# Side-chain replacements in a minibinder against a DUF5615 domain-containing protein

Target, a DUF5615 domain-containing protein: MKALLDEQLSPQIAVLLREAGHDVIAVADRDDLVGCSDRTILEAAAGEGRAVVTNNIKDFRPLAAEWLSQGRTHSGLILLPSTRTRTRAAITVLTAAIEAVLRAHPEGIAGSERWIGPLPGT

Starting binder: SLSEEQKEVLAEALTHLTIFEREVKEGIIKNPETIESIKEFVTSVKEQFDNERLDELYNFFISL

Here is the predicted structure of the unmutated complex.
Amino acid sequence: MKALLDEQLSPQIAVLLREAGHDVIAVADRDDLVGCSDRTILEAAAGEGRAVVTNNIKDFRPLAAEWLSQGRTHSGLILLPSTRTRTRAAITVLTAAIEAVLRAHPEGIAGSERWIGPLPGT
Amino acid sequence: SLSEEQKEVLAEALTHLTIFEREVKEGIIKNPETIESIKEFVTSVKEQFDNERLDELYNFFISL
């Protein structure tokens, strides 16, 4: 499946996932998307068949729910707890967790939310 | 005893799980794939923490 990393996530995660053979792009590396609203990001991701990977659960979940209530389908959300998503120590562990979702769902997760549990301590 | 970081992780998880419980009961969350993911999430949290409210949430979701 394809994914789009929200702007707050390290673009190094996308680099590592692409090196592992996954079609993953970071908003931080998309000049057309940097600084855009979460609604614009969700629309762009859906138009490209990409699940949105984000720790901004409070903004993206209501947008996705609004879409579904209107009979629209997004390409999925991969949701990360905000407490542990911003440290450099988390990049390797977070990359592995996202990769597990990508591998488990080669057909995608359209209309669904996949939740990544608390990351193990080191 | 839990570190301050561990307390914050648990509190965040309980907040999300409480919202999910309400949304499932209200029929807002219906997608079986989303429900499966929540079951996996609560199981992961329960592996790391021992908490009475967490136990109640776990039992609710696993029964779905």

Every structure and binding outcome here is a prediction from modelling, and none was measured.

## Helix 2 and the target's strand

In round 1, with E33N applied to the binder, predicted binding was greatly enhanced. Glu33 had only grazed the target's Ser112–Arg114 strand. Asn33 rested against target Ser112 and hydrogen-bonded to Arg114, including through its backbone. Binder Asn31 also gained a hydrogen bond to Ser112, and binder Glu36 a salt bridge to Arg114. The shorter, neutral amide probably let this stretch settle closer. E33N was kept.

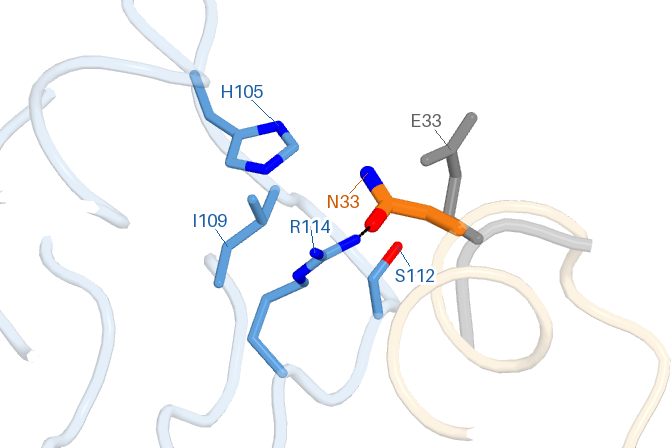
E33N beside target Ser112 and Arg114, with the old side chain gray, the new one orange and target residues blue. Throughout, dashed lines are the polar contacts of just the one model drawn; the text counts only contacts that most of the models share.

Round 2's pair, E5D and E40D, was computed to be very unfavorable for binding. Binder Glu5, on helix 1, had touched target Arg84, while binder Glu40 had formed a salt bridge with target Arg114. Aspartate keeps the charge but shortens the reach, which may have mattered, though the variant could not be placed reliably.

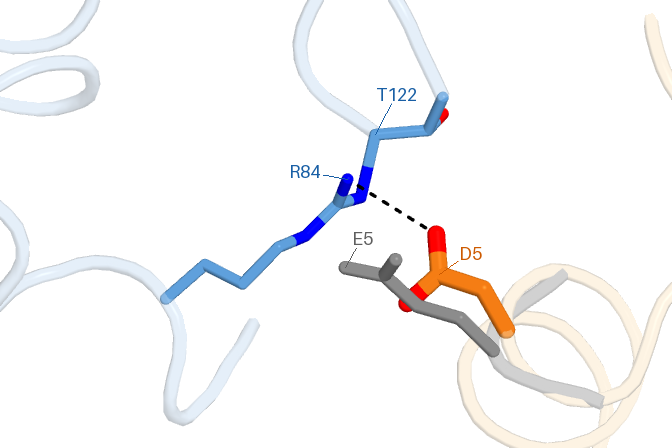
E5D near target Arg84 and Thr122.

Predicted affinity after T34R and E40Q, in round 3, stood far below that of the best design so far. Binder Thr34 had hydrogen-bonded to the backbone of target Glu113. No dependable complex emerged, but adding a positive charge and removing a negative one near target Arg114 was plausibly costly.

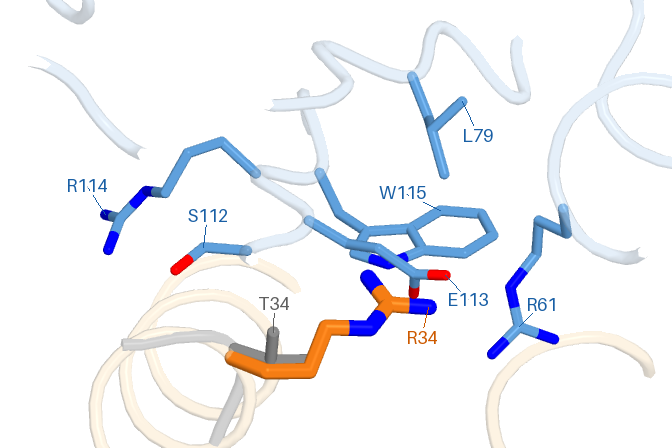
T34R laid onto the earlier pose, near target Arg61, Glu113 and Arg114.

With T34Y and S37R in round 4, the modelled association seemed to deteriorate sharply. The binder's Thr34 and Ser37 had hydrogen-bonded to the target backbone at Glu113 and Trp115, respectively. Bulky replacements may not fit so near the strand, although the variant's binding geometry remained uncertain. None of these three pairs was kept.

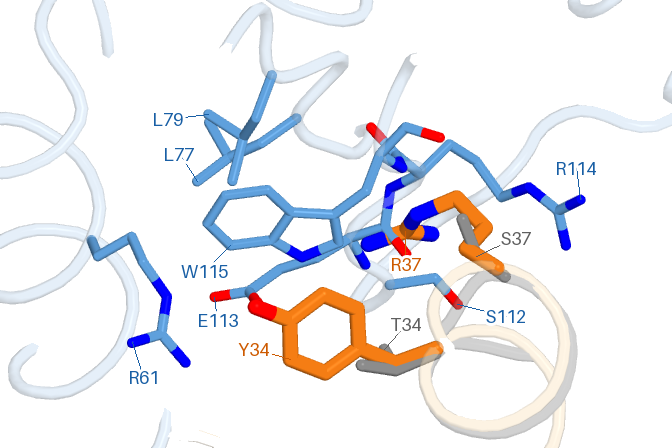
S37R and T34Y laid onto the earlier pose, near target Glu113, Arg114 and Trp115.

## Around target Trp115 and Pro118

As for V9M and F41L in round 5, predicted binding got much worse. Binder Met9 retained valine's contact with target Pro118 and added Leu119. Binder Phe41 had spanned target Pro81, Trp115, Ile116 and Gly117, whereas leucine reached only Trp115 and Gly117. Binder Gln48 also lost its hydrogen bond to the Pro118 backbone.

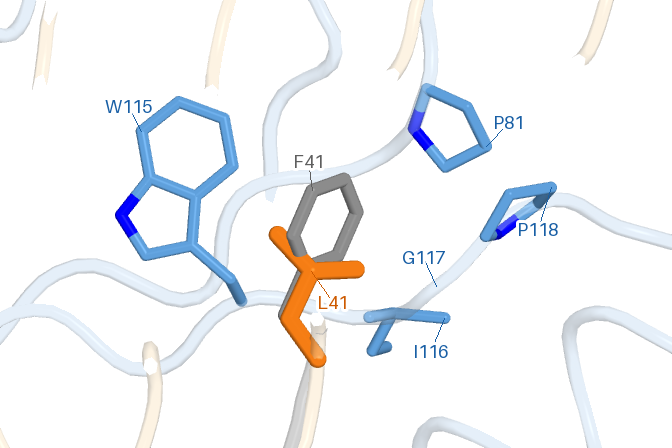
F41L among target Pro81, Trp115, Ile116 and Gly117.

With V9M applied alone in round 6, predicted binding was reduced. Valine and methionine both lay against target Pro118, so the contacts did not explain the loss.

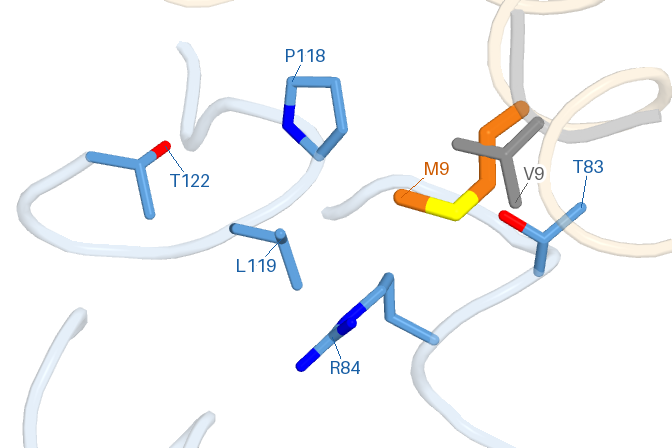
V9M near target Arg84, Pro118 and Leu119.

Round 7's F20K and F41H were predicted to be strongly unfavorable. Both binder phenylalanines had leaned on target Trp115. The variant gave no trustworthy pose, but charged or polar groups would probably cover that indole less well than hydrophobic ones.

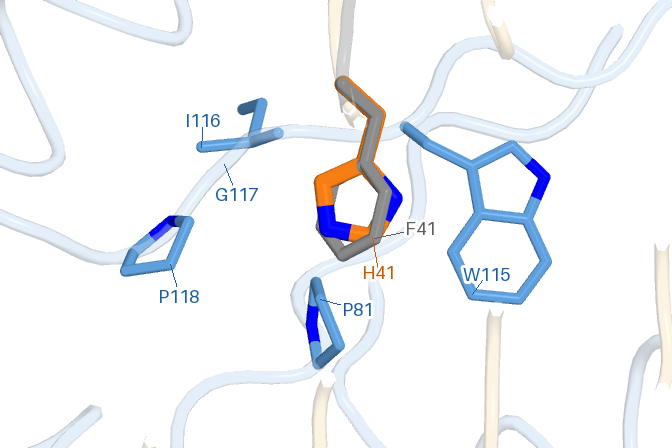
F41H laid onto the earlier pose, among target Pro81, Trp115 and Ile116.

Computed affinity after S44L, in round 8, stood below that of the best design so far. Serine had skimmed target Gly117 and Pro118, and leucine skimmed only Gly117. Binder Phe41 traded target Pro81 for Pro118, suggesting that the added bulk nudged a neighbor without making useful contact itself.

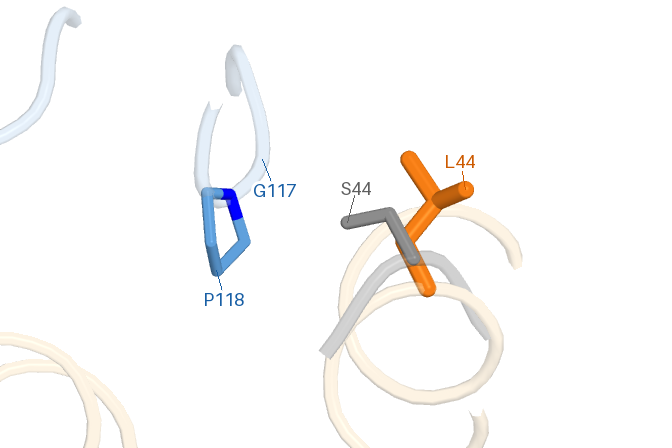
S44L beside target Gly117 and Pro118.

With F41L alone in round 9, the modelled association seemed to deteriorate. Leucine again missed target Pro81 and Ile116, although binder Phe20 gained contact with target Arg61. This patch apparently suited a broad, nonpolar ring. Both of round 5's replacements had now fared worse individually, and nothing from rounds 5–9 was retained.

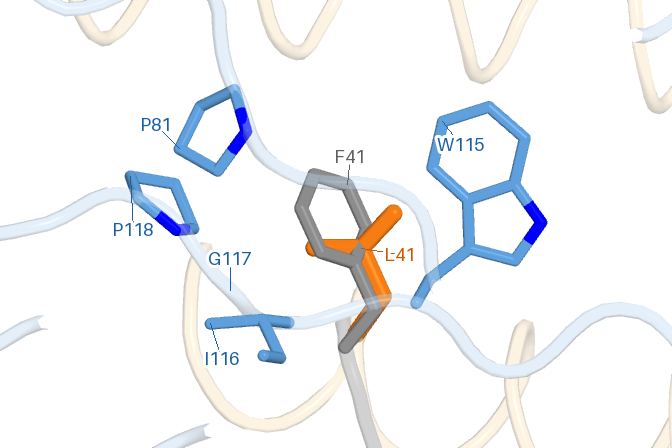
F41L with target Pro81, Trp115, Ile116 and Gly117.

## The target's loops and the interface rim

When it came to I19D and Q48Y in round 10, predicted binding got much worse, and both were dropped. Binder Asp19 lost isoleucine's faint contact with target Arg61. Binder Tyr48 lay against target Pro118 and Pro120 but gave up glutamine's hydrogen bond to the backbone. The binder's Asn31 and Asn33 also lost part of their hold on the strand, so the added packing may not have repaid the lost polar contacts.

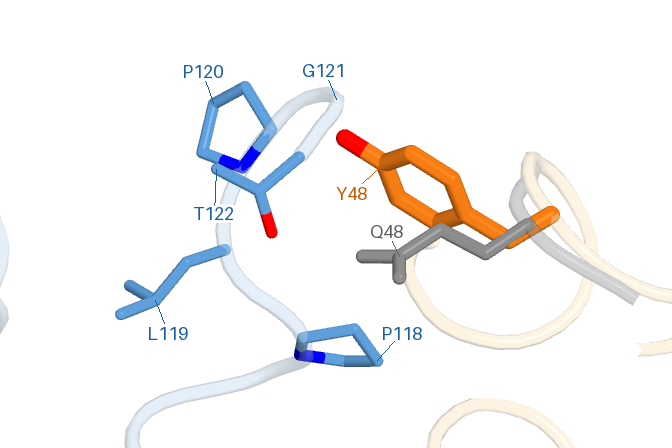
Q48Y beside target Pro118, Leu119 and Pro120.

With E12D and E36A applied in round 11, expected binding was reduced, and the pair was discarded. Binder Glu12 had rested on target Pro81, but the shorter aspartate made no lasting contact. Binder Ala36 could not maintain the salt bridge to target Arg114. Either loss could have been responsible.

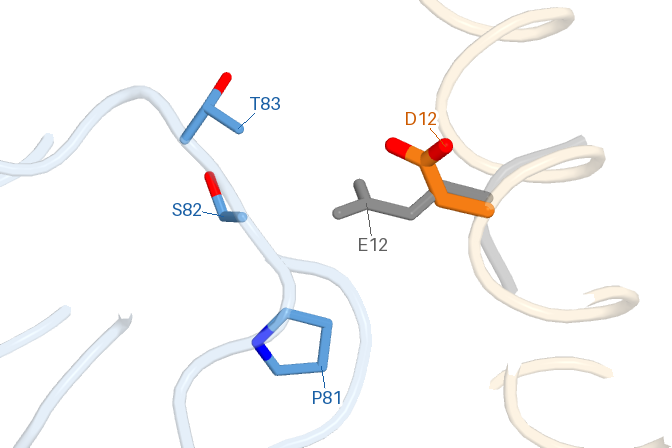
E12D near target Pro81, Ser82 and Thr83.

Round 12's V45A and I62M were predicted to be favorable, and both were carried forward. Binder Ala45 still touched target Pro118, while position 62, on helix 3, had no stable target contact before or after. Binder Glu12 gained a hydrogen bond to target Thr83, binder Val9 left Pro118, and binder Phe41 shifted from target Pro81 to Pro118. The smaller alanine may have let the helices resettle, but neither replacement was tested alone.

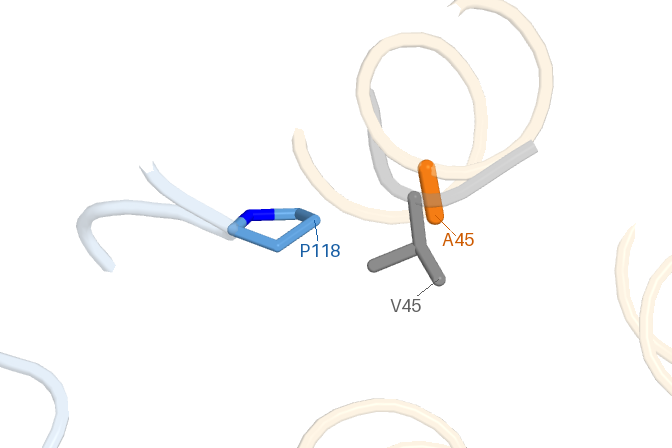
V45A beside target Pro118.

Modelled affinity after F49Y, in round 13, stood above that of the best design so far, so it was kept. This binder loop residue had brushed target Pro118 and now brushed Arg84 too. Binder Glu12 gained packing against target Thr83 and a hydrogen bond to its backbone. The hydroxyl may have suited this polar edge, or helped indirectly.

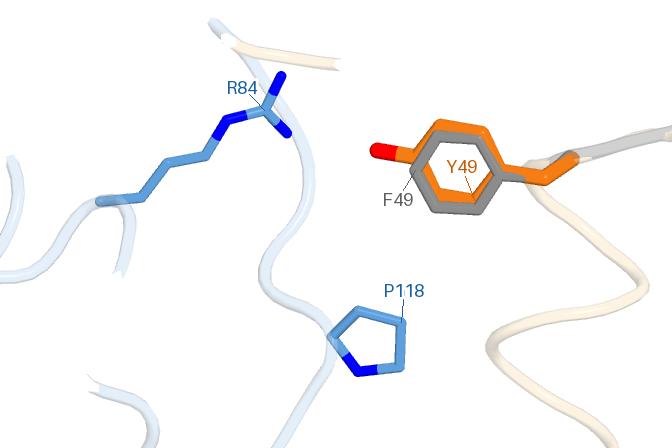
F49Y near target Arg84 and Pro118.

With R22K and Q48E in round 14, the computed association seemed to weaken, and neither was kept. Binder position 22 made no steady contact either way. Binder Glu48 touched target Pro120 but lacked the amide donor for the bond to Pro118's backbone, a plausible cause. Packing elsewhere was both gained and lost, with binder Phe41 leaving target Ile116 and binder Ala45 leaving Pro118.

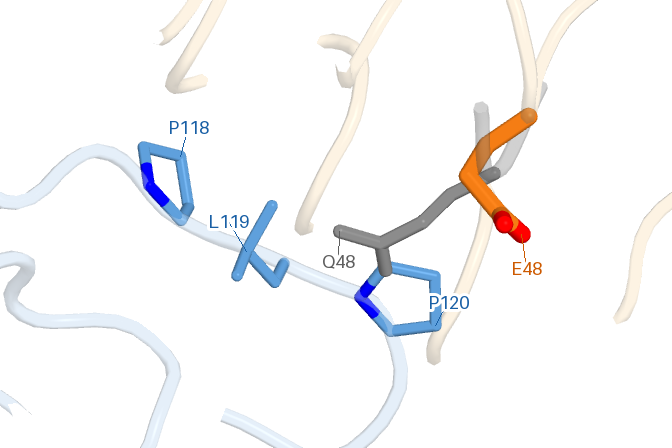
Q48E beside target Pro118, Leu119 and Pro120.

## Along helix 1

As for F20L in round 15, predicted binding stayed about where it was, and Phe20 remained. Leucine still lay against target Trp115, suggesting that a nonaromatic hydrophobe could serve here. Gains elsewhere, including binder His16 against target Ile57, perhaps offset losses such as binder Glu12's hydrogen bonds to target Thr83.

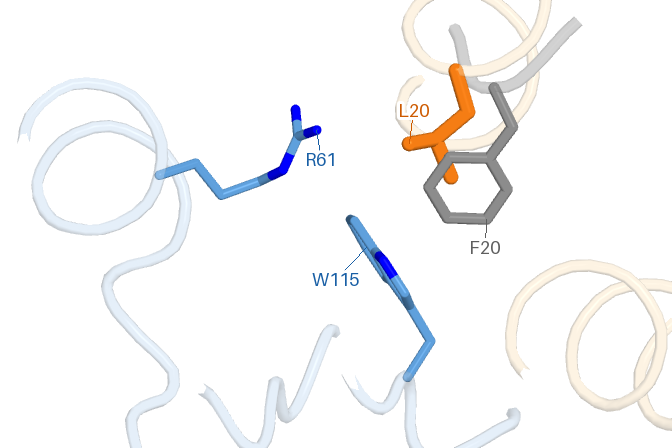
F20L near target Arg61 and Trp115.

With Q6E and I19D applied in round 16, predicted binding was enhanced, and both were adopted. Binder Glu6, like glutamine, only grazed target Arg84, and binder Asp19 lost the slight contact with target Arg61. Binder Ala13 gained contact with target Pro118. Longer-range attraction to the two arginines may have helped, though neither acid formed a salt bridge. I19D's presence here made Q48Y the likelier culprit in round 10, although the background differed.

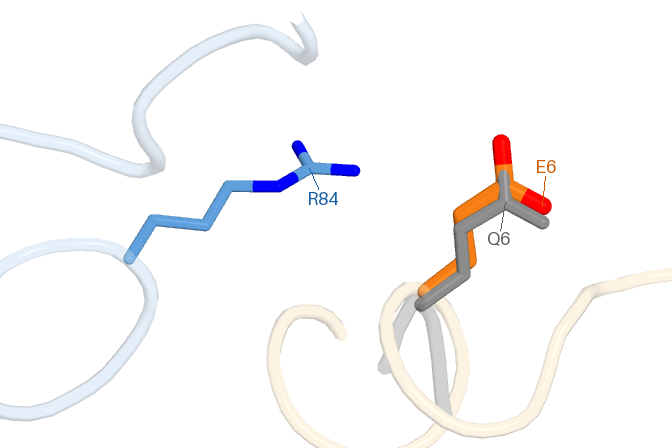
Q6E near target Arg84.

## The whole interface

The best design overall came from round 16. It carried Q6E, I19D, E33N, V45A, F49Y and I62M, and was predicted to bind far better than the start.

Its sequence: SLSEEEKEVLAEALTHLTDFEREVKEGIIKNPNTIESIKEFVTSAKEQYDNERLDELYNFFMSL

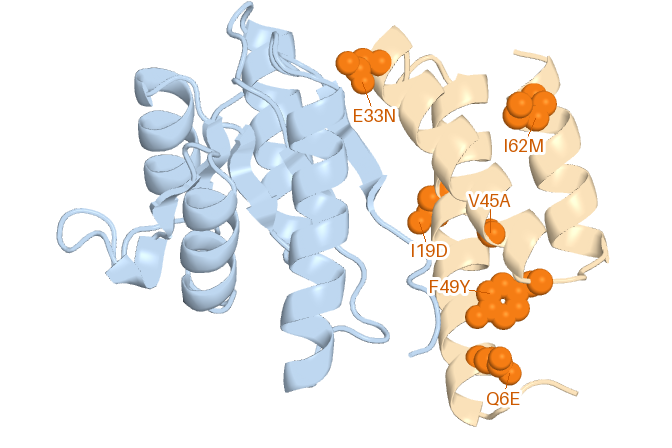
The final complex, with the target pale blue, the binder pale orange and changed side chains as orange spheres.

Along the target's strand, the predictions favored compact polar binder residues: Asn33, the clearest single gain, alongside Asn31, Thr34 and Ser37. They favored a broad hydrophobic ring at binder position 41 over target Trp115–Pro118, with phenylalanine or leucine at 20, valine at 9, small residues at 44 and 45, and tyrosine at 49. Binder Gln48 and Glu12 supplied hydrogen bonds to the target's loops. Binder glutamates paired with target arginines: Glu5 with Arg84, Glu23 with Arg61, and Glu36 and Glu40 with Arg114.

On the binder, the predictions disfavored Met9, Leu41 and Leu44 individually. Less certainly, because these changes came in pairs, they also argued against bulk at 34 and 37, polar groups at 20 and 41, shortening or neutralizing the contacting glutamates, and giving up the amide at 48.